Scientist: The target is the ricin B lectin domain-containing protein from Agaricus bisporus.

Target sequence: MLFLNFFSSTLTTIFFGAILVQAQDLAAGRYRIFNGDRSARSFPIEQPEFDAPITMSNQFADVFEQWNVTPDGNGAYLIQNVGGSARAFADPTLNTEVHAILEKQTSWLIENKGSNAPGEIKIPFQDLLWTITPGNGGDDTITLKGSDGSAVQRFVFQPVA

Starting minibinder: MSKLAKAVLKQIKFLAEFIEEHLPDGDPGSAVWVINRLIKPLGKSKDKDDKKLAKKLKKELDPIVEEAKNPKEMAKMIMKLVKKYE

Colleague: All structures and effects here come from comparing computed models of the complex, not from measurement.

Scientist: Binder Val34, in helix 2, rests against target Phe43 and Pro53. Would you expect V34I to destabilise the complex?

Colleague: No, predicted stability stays about the same. Isoleucine keeps the Phe43 contact but loses Pro53, so its extra carbon seems to add little. The starting design remains the running best.

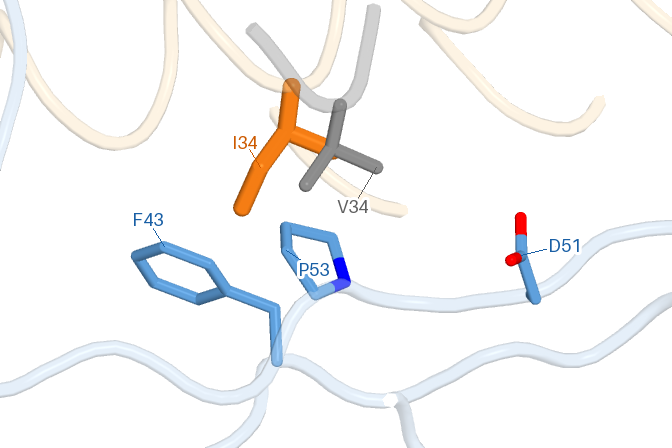
V34I beside target Phe43, Asp51 and Pro53, with the old side chain gray, the new one orange and target residues blue. Dashes in these pictures mark polar contacts in a single prediction; the discussion ignores those that don't recur across predictions.

Scientist: Tighter or looser binding if that same valine undergoes V34P?

Colleague: Neither, really, in the prediction. Proline touches both target Phe43 and Pro53. It often strains helices, but no net cost shows here.

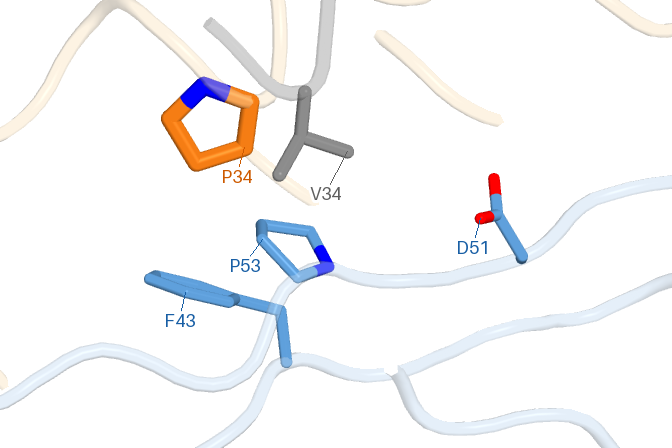
V34P beside target Phe43, Asp51 and Pro53.

Scientist: Binder Gln11 hydrogen-bonds to the backbone of target Pro44 and Glu46 and touches Ile45 and Phe50. Binder Leu15 meets target Pro44, and binder Leu38 meets Phe50. Suppose Q11Y, L15V and L38Y are introduced together. What happens to binding?

Colleague: It is predicted to weaken, and the candidate cannot be placed reliably on the target. Losing glutamine's hydrogen bonds is a plausible cause, but the three effects cannot be separated.

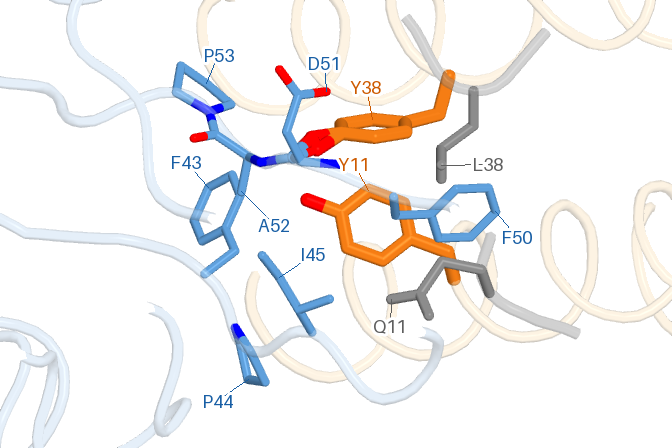
Q11Y and L38Y with target residues including Pro44, Ile45 and Phe50.

Scientist: Binder Asp25 sits in a loop with no lasting target contact. Does D25E weaken the interaction?

Colleague: No, the modelled interaction is essentially unaffected. Glutamate keeps the charge and likewise finds no steady partner.

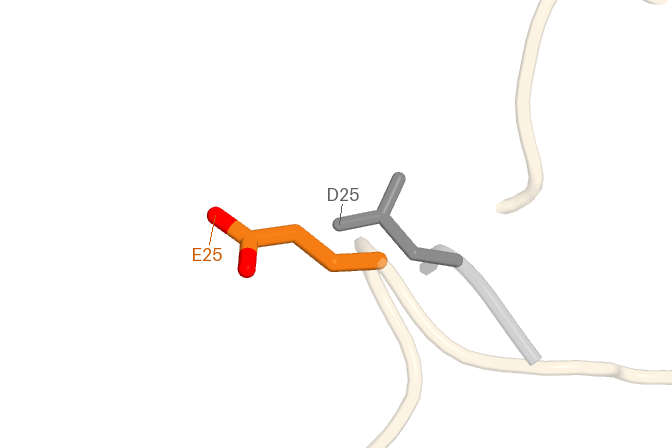
D25E, with no target residue near enough to draw.

Scientist: Binder Trp33, in helix 2, lies against target Pro53. Would you expect W33G to destabilise the complex?

Colleague: No, computed stability hardly moves. Glycine has no steady target contact, which suggests that the large ring contributes little in this design.

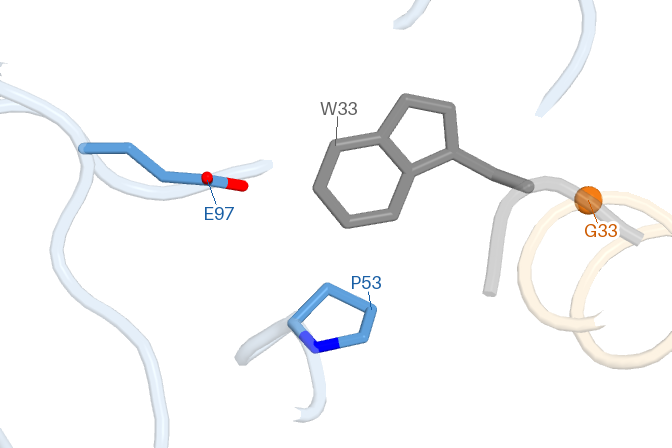
W33G near target Pro53 and Glu97.

Scientist: Binder Leu38, further along helix 2, leans on target Phe50. Tighter or looser binding after L38K?

Colleague: Neither is predicted. Lysine keeps the Phe50 contact and forms both a salt bridge and a backbone hydrogen bond with target Asp51. The cost of taking charged groups out of water may cancel those gains.

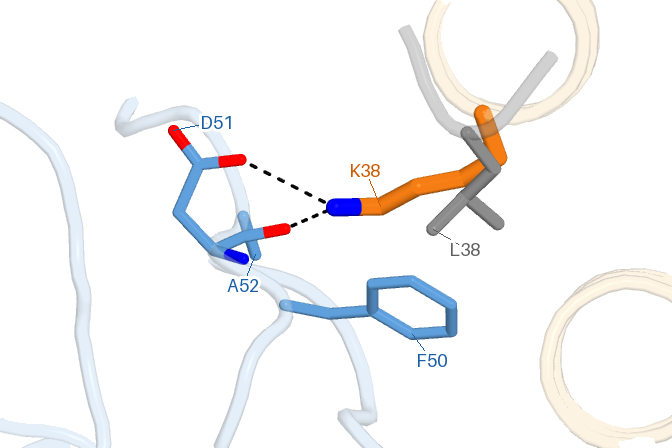
L38K beside target Phe50, Asp51 and Ala52.

Scientist: Binder Lys10, in helix 1, only grazes target Gln47. Suppose K10N is introduced. What happens to binding?

Colleague: Little change is expected. Asparagine also just brushes Gln47, so this position seems peripheral. The starting design is still the running best.

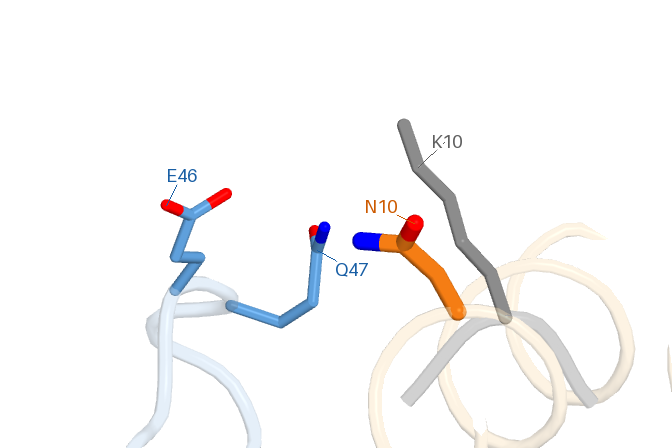
K10N near target Glu46 and Gln47.

Scientist: Binder His22, at the end of helix 1, touches target Phe64. Does H22Y weaken the interaction?

Colleague: No, the predicted interaction tightens greatly. Tyrosine keeps Phe64 and also reaches target Ala61 and Asp62, while the backbone of binder Asp27 gains a hydrogen bond to target Gln59. The larger ring probably covers this patch more fully. H22Y joins the running best.

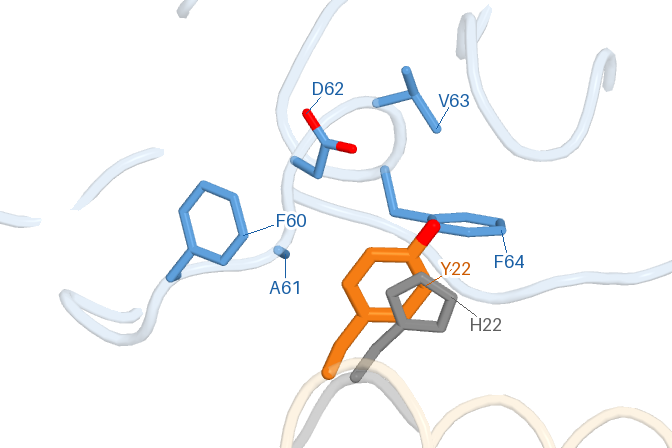
H22Y beside target Phe60, Ala61, Asp62, Val63 and Phe64.

Scientist: Binder Gln11, in helix 1, bonds to the target backbone at Pro44 and Glu46. Would you expect Q11W alone to destabilise the complex?

Colleague: Yes, the complex is predicted to be much less stable, and no dependable binding arrangement emerges. Glutamine's amide can both donate and accept hydrogen bonds. A bulky aromatic probably cannot reproduce that fit, which also agrees with the earlier candidate containing Q11Y.

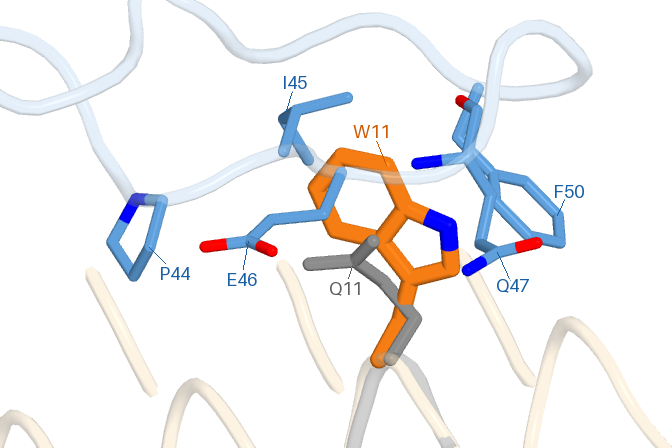
Q11W laid onto the earlier design's pose, with target Pro44, Ile45, Glu46, Gln47 and Phe50.

Scientist: Binder Gly26, in the loop, skims target Gln59, and binder Leu38 contacts target Phe50. Tighter or looser after G26P with L38V?

Colleague: Looser, by the prediction. Proline settles against Gln59 and valine still meets Phe50, but binder Leu23 and Asp27 lose their contacts with Gln59, and binder Ser30 loses a hydrogen bond to target Asp139. Either a stiffer loop or the shorter side chain could be responsible.

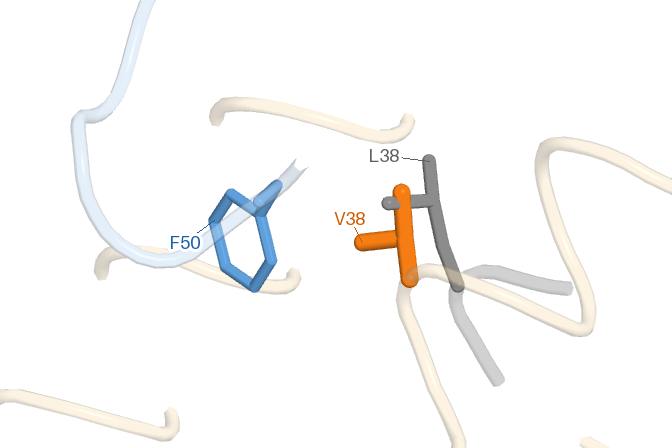
L38V beside target Phe50.

Scientist: Binder Val8, in helix 1, also touches target Phe50. Suppose V8A is introduced. What happens to binding?

Colleague: It is predicted to improve greatly. Alanine still touches Phe50, while binder Leu4 now reaches target Glu49 and binder Ala7 reaches target Gln47 and Glu49. A smaller side chain may let the helix sit closer, outweighing the lost salt bridge between binder Arg37 and target Asp51. The running best now carries H22Y and V8A.

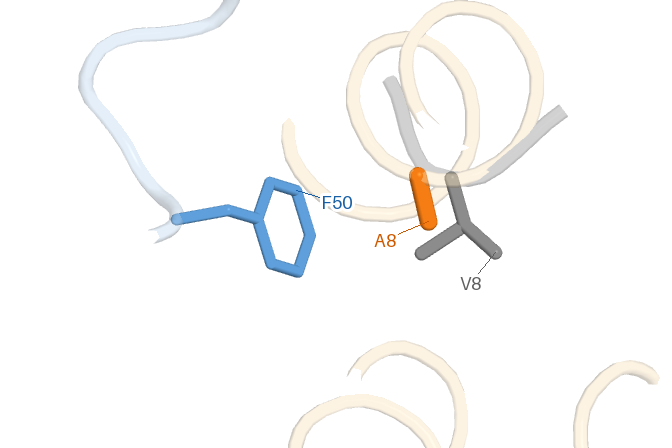
V8A beside target Phe50.

Scientist: Binder Ser30, in helix 2, hydrogen-bonds to target Gly137 and Asp139. Does S30A weaken the interaction?

Colleague: No, the computed interaction is essentially unchanged. The hydroxyl's bonds disappear, but alanine keeps the backbone bond to Gly137 and nestles against target Phe43 and Asp139, which may compensate. The running best keeps serine.

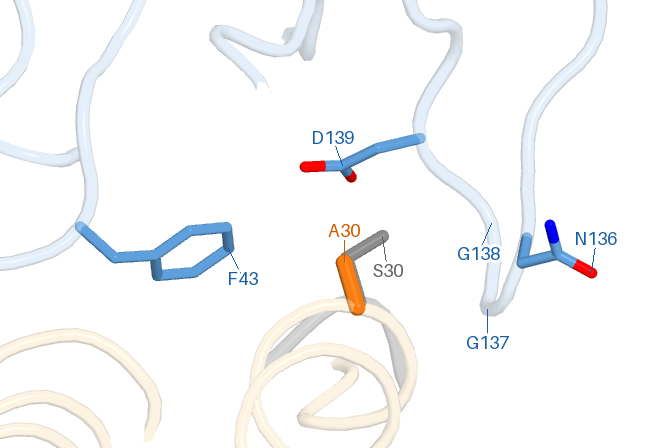
S30A with target Phe43 and the loop from Asn136 to Asp139.

Scientist: Binder Lys10 now contacts target Gln47. Binder Phe18 touches target Phe43, Pro44, Ala61 and Phe64, and binder Trp33 touches target Pro53, Asn136 and Thr141. Would you expect K10G, F18Y and W33T together to destabilise the complex?

Colleague: Yes, severe destabilisation is predicted. Neither glycine nor threonine holds a target contact, and tyrosine loses Ala61. Glycine might loosen helix 1, or the added hydroxyl might suit the nonpolar patch poorly, but no single substitution can be blamed.

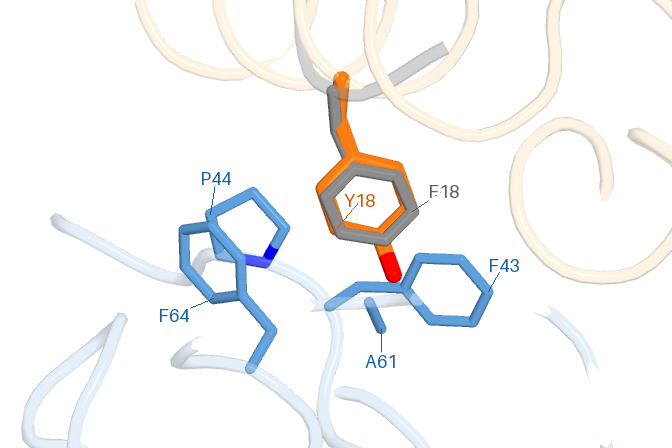
F18Y among target Phe43, Pro44, Ala61 and Phe64.

Scientist: Binder Phe14 lies on target Pro44 and Glu46, binder Ser30 bonds to target Gly137 and Asp139, and binder Leu38 meets target Phe50. Tighter or looser after F14A, S30A and L38I?

Colleague: Tighter, in the model, and all three enter the running best. Binder Ala14 keeps only Glu46, Ala30 adds target Phe43, and Ile38 stays on Phe50. S30A alone changes little, so the gain presumably involves the other substitutions or the combination. The contacts do not explain it.

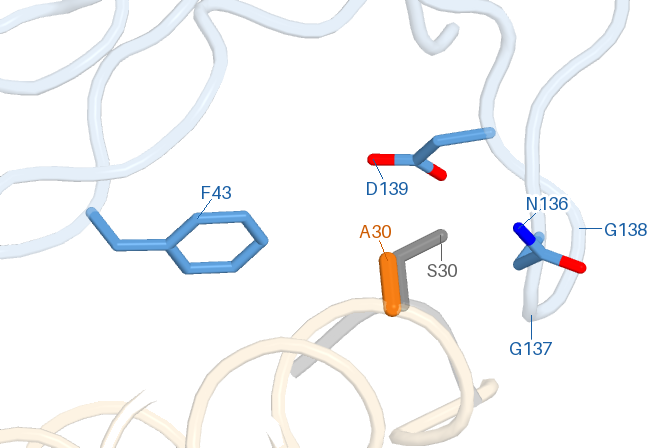
S30A beside target Phe43, Asn136, Gly137, Gly138 and Asp139.

Scientist: Binder Trp33 still touches target Pro53, Asn136 and Thr141, while binder Pro41, in helix 2, hardly reaches target Phe50. Does W33N with P41K weaken the interaction?

Colleague: No, it is predicted to tighten. Asparagine hydrogen-bonds to the backbone of target Asn136, while lysine bonds to the backbone of target Glu49 and lies along Phe50. Binder Arg37 also regains its salt bridge with target Asp51. These polar contacts may help, as may removing a proline from the helix, though neither substitution is isolated. Both are carried forward.

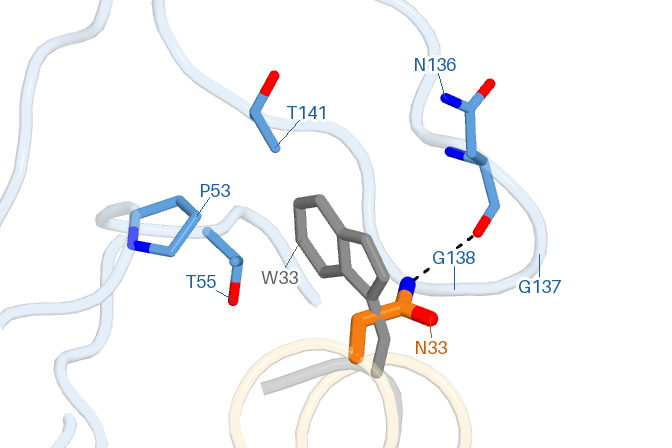
W33N with target residues including Pro53, Asn136 and Thr141.

Scientist: Binder Ala8 sits against target Phe50. Would you expect A8G to destabilise the complex?

Colleague: No, predicted stability is about the same, and alanine stays. Glycine makes only glancing contact with Phe50, suggesting that avoiding valine's bulk matters more here than alanine's own contact.

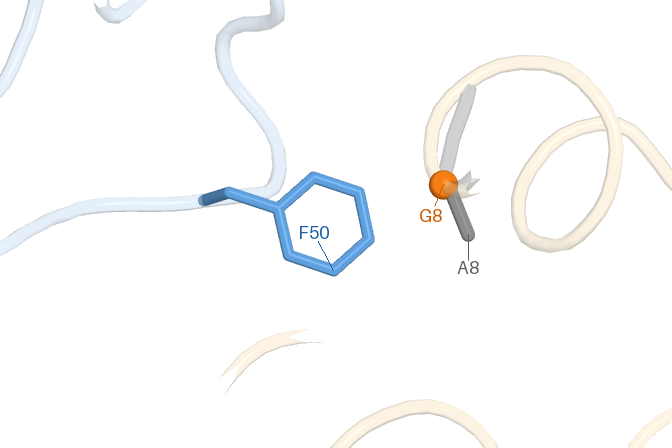
A8G beside target Phe50.

Scientist: Which design comes out best overall?

Colleague: The one carrying V8A, F14A, H22Y, S30A, W33N, L38I and P41K. It is predicted to bind far better than the start, with a confidently modelled interface.

Its sequence: MSKLAKAALKQIKALAEFIEEYLPDGDPGAAVNVINRIIKKLGKSKDKDDKKLAKKLKKELDPIVEEAKNPKEMAKMIMKLVKKYE

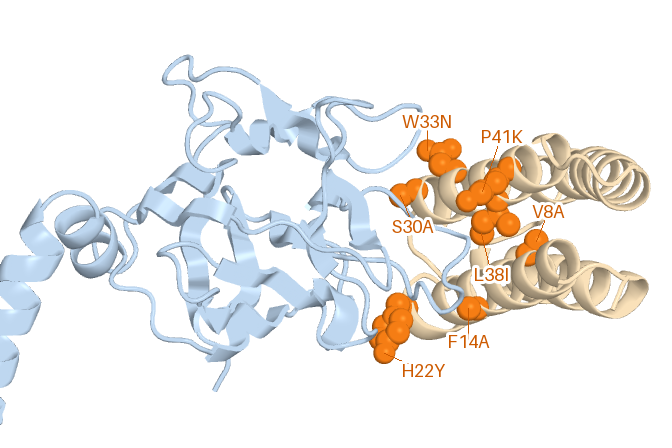
The whole final complex, with the target pale blue, the binder pale orange and side chains that differ from the start as orange spheres.

Scientist: What does this target want from a binder?

Colleague: The predictions favor nonpolar cover for target Phe43, Phe50 and Phe64, together with hydrogen bonds to the target's loop backbones. On binder helix 1, the clearest preferences are tyrosine at 22, a small residue at 8 and glutamine at 11. Binder Phe18 spans target Phe43, Pro44 and Phe64.

On binder helix 2, Ala30 and Val34 meet target Phe43, Ile38 meets target Phe50, and Arg37 pairs with target Asp51 and Glu97. Binder Asn33 and Lys41 are favored as a pair, each bonding to the target backbone.

The predictions argue against an aromatic at binder position 11 and valine's bulk at 8. They also disfavor G26P with L38V, and K10G with F18Y and W33T, though only as combinations. An added salt bridge, as with L38K, does not by itself ensure tighter predicted binding.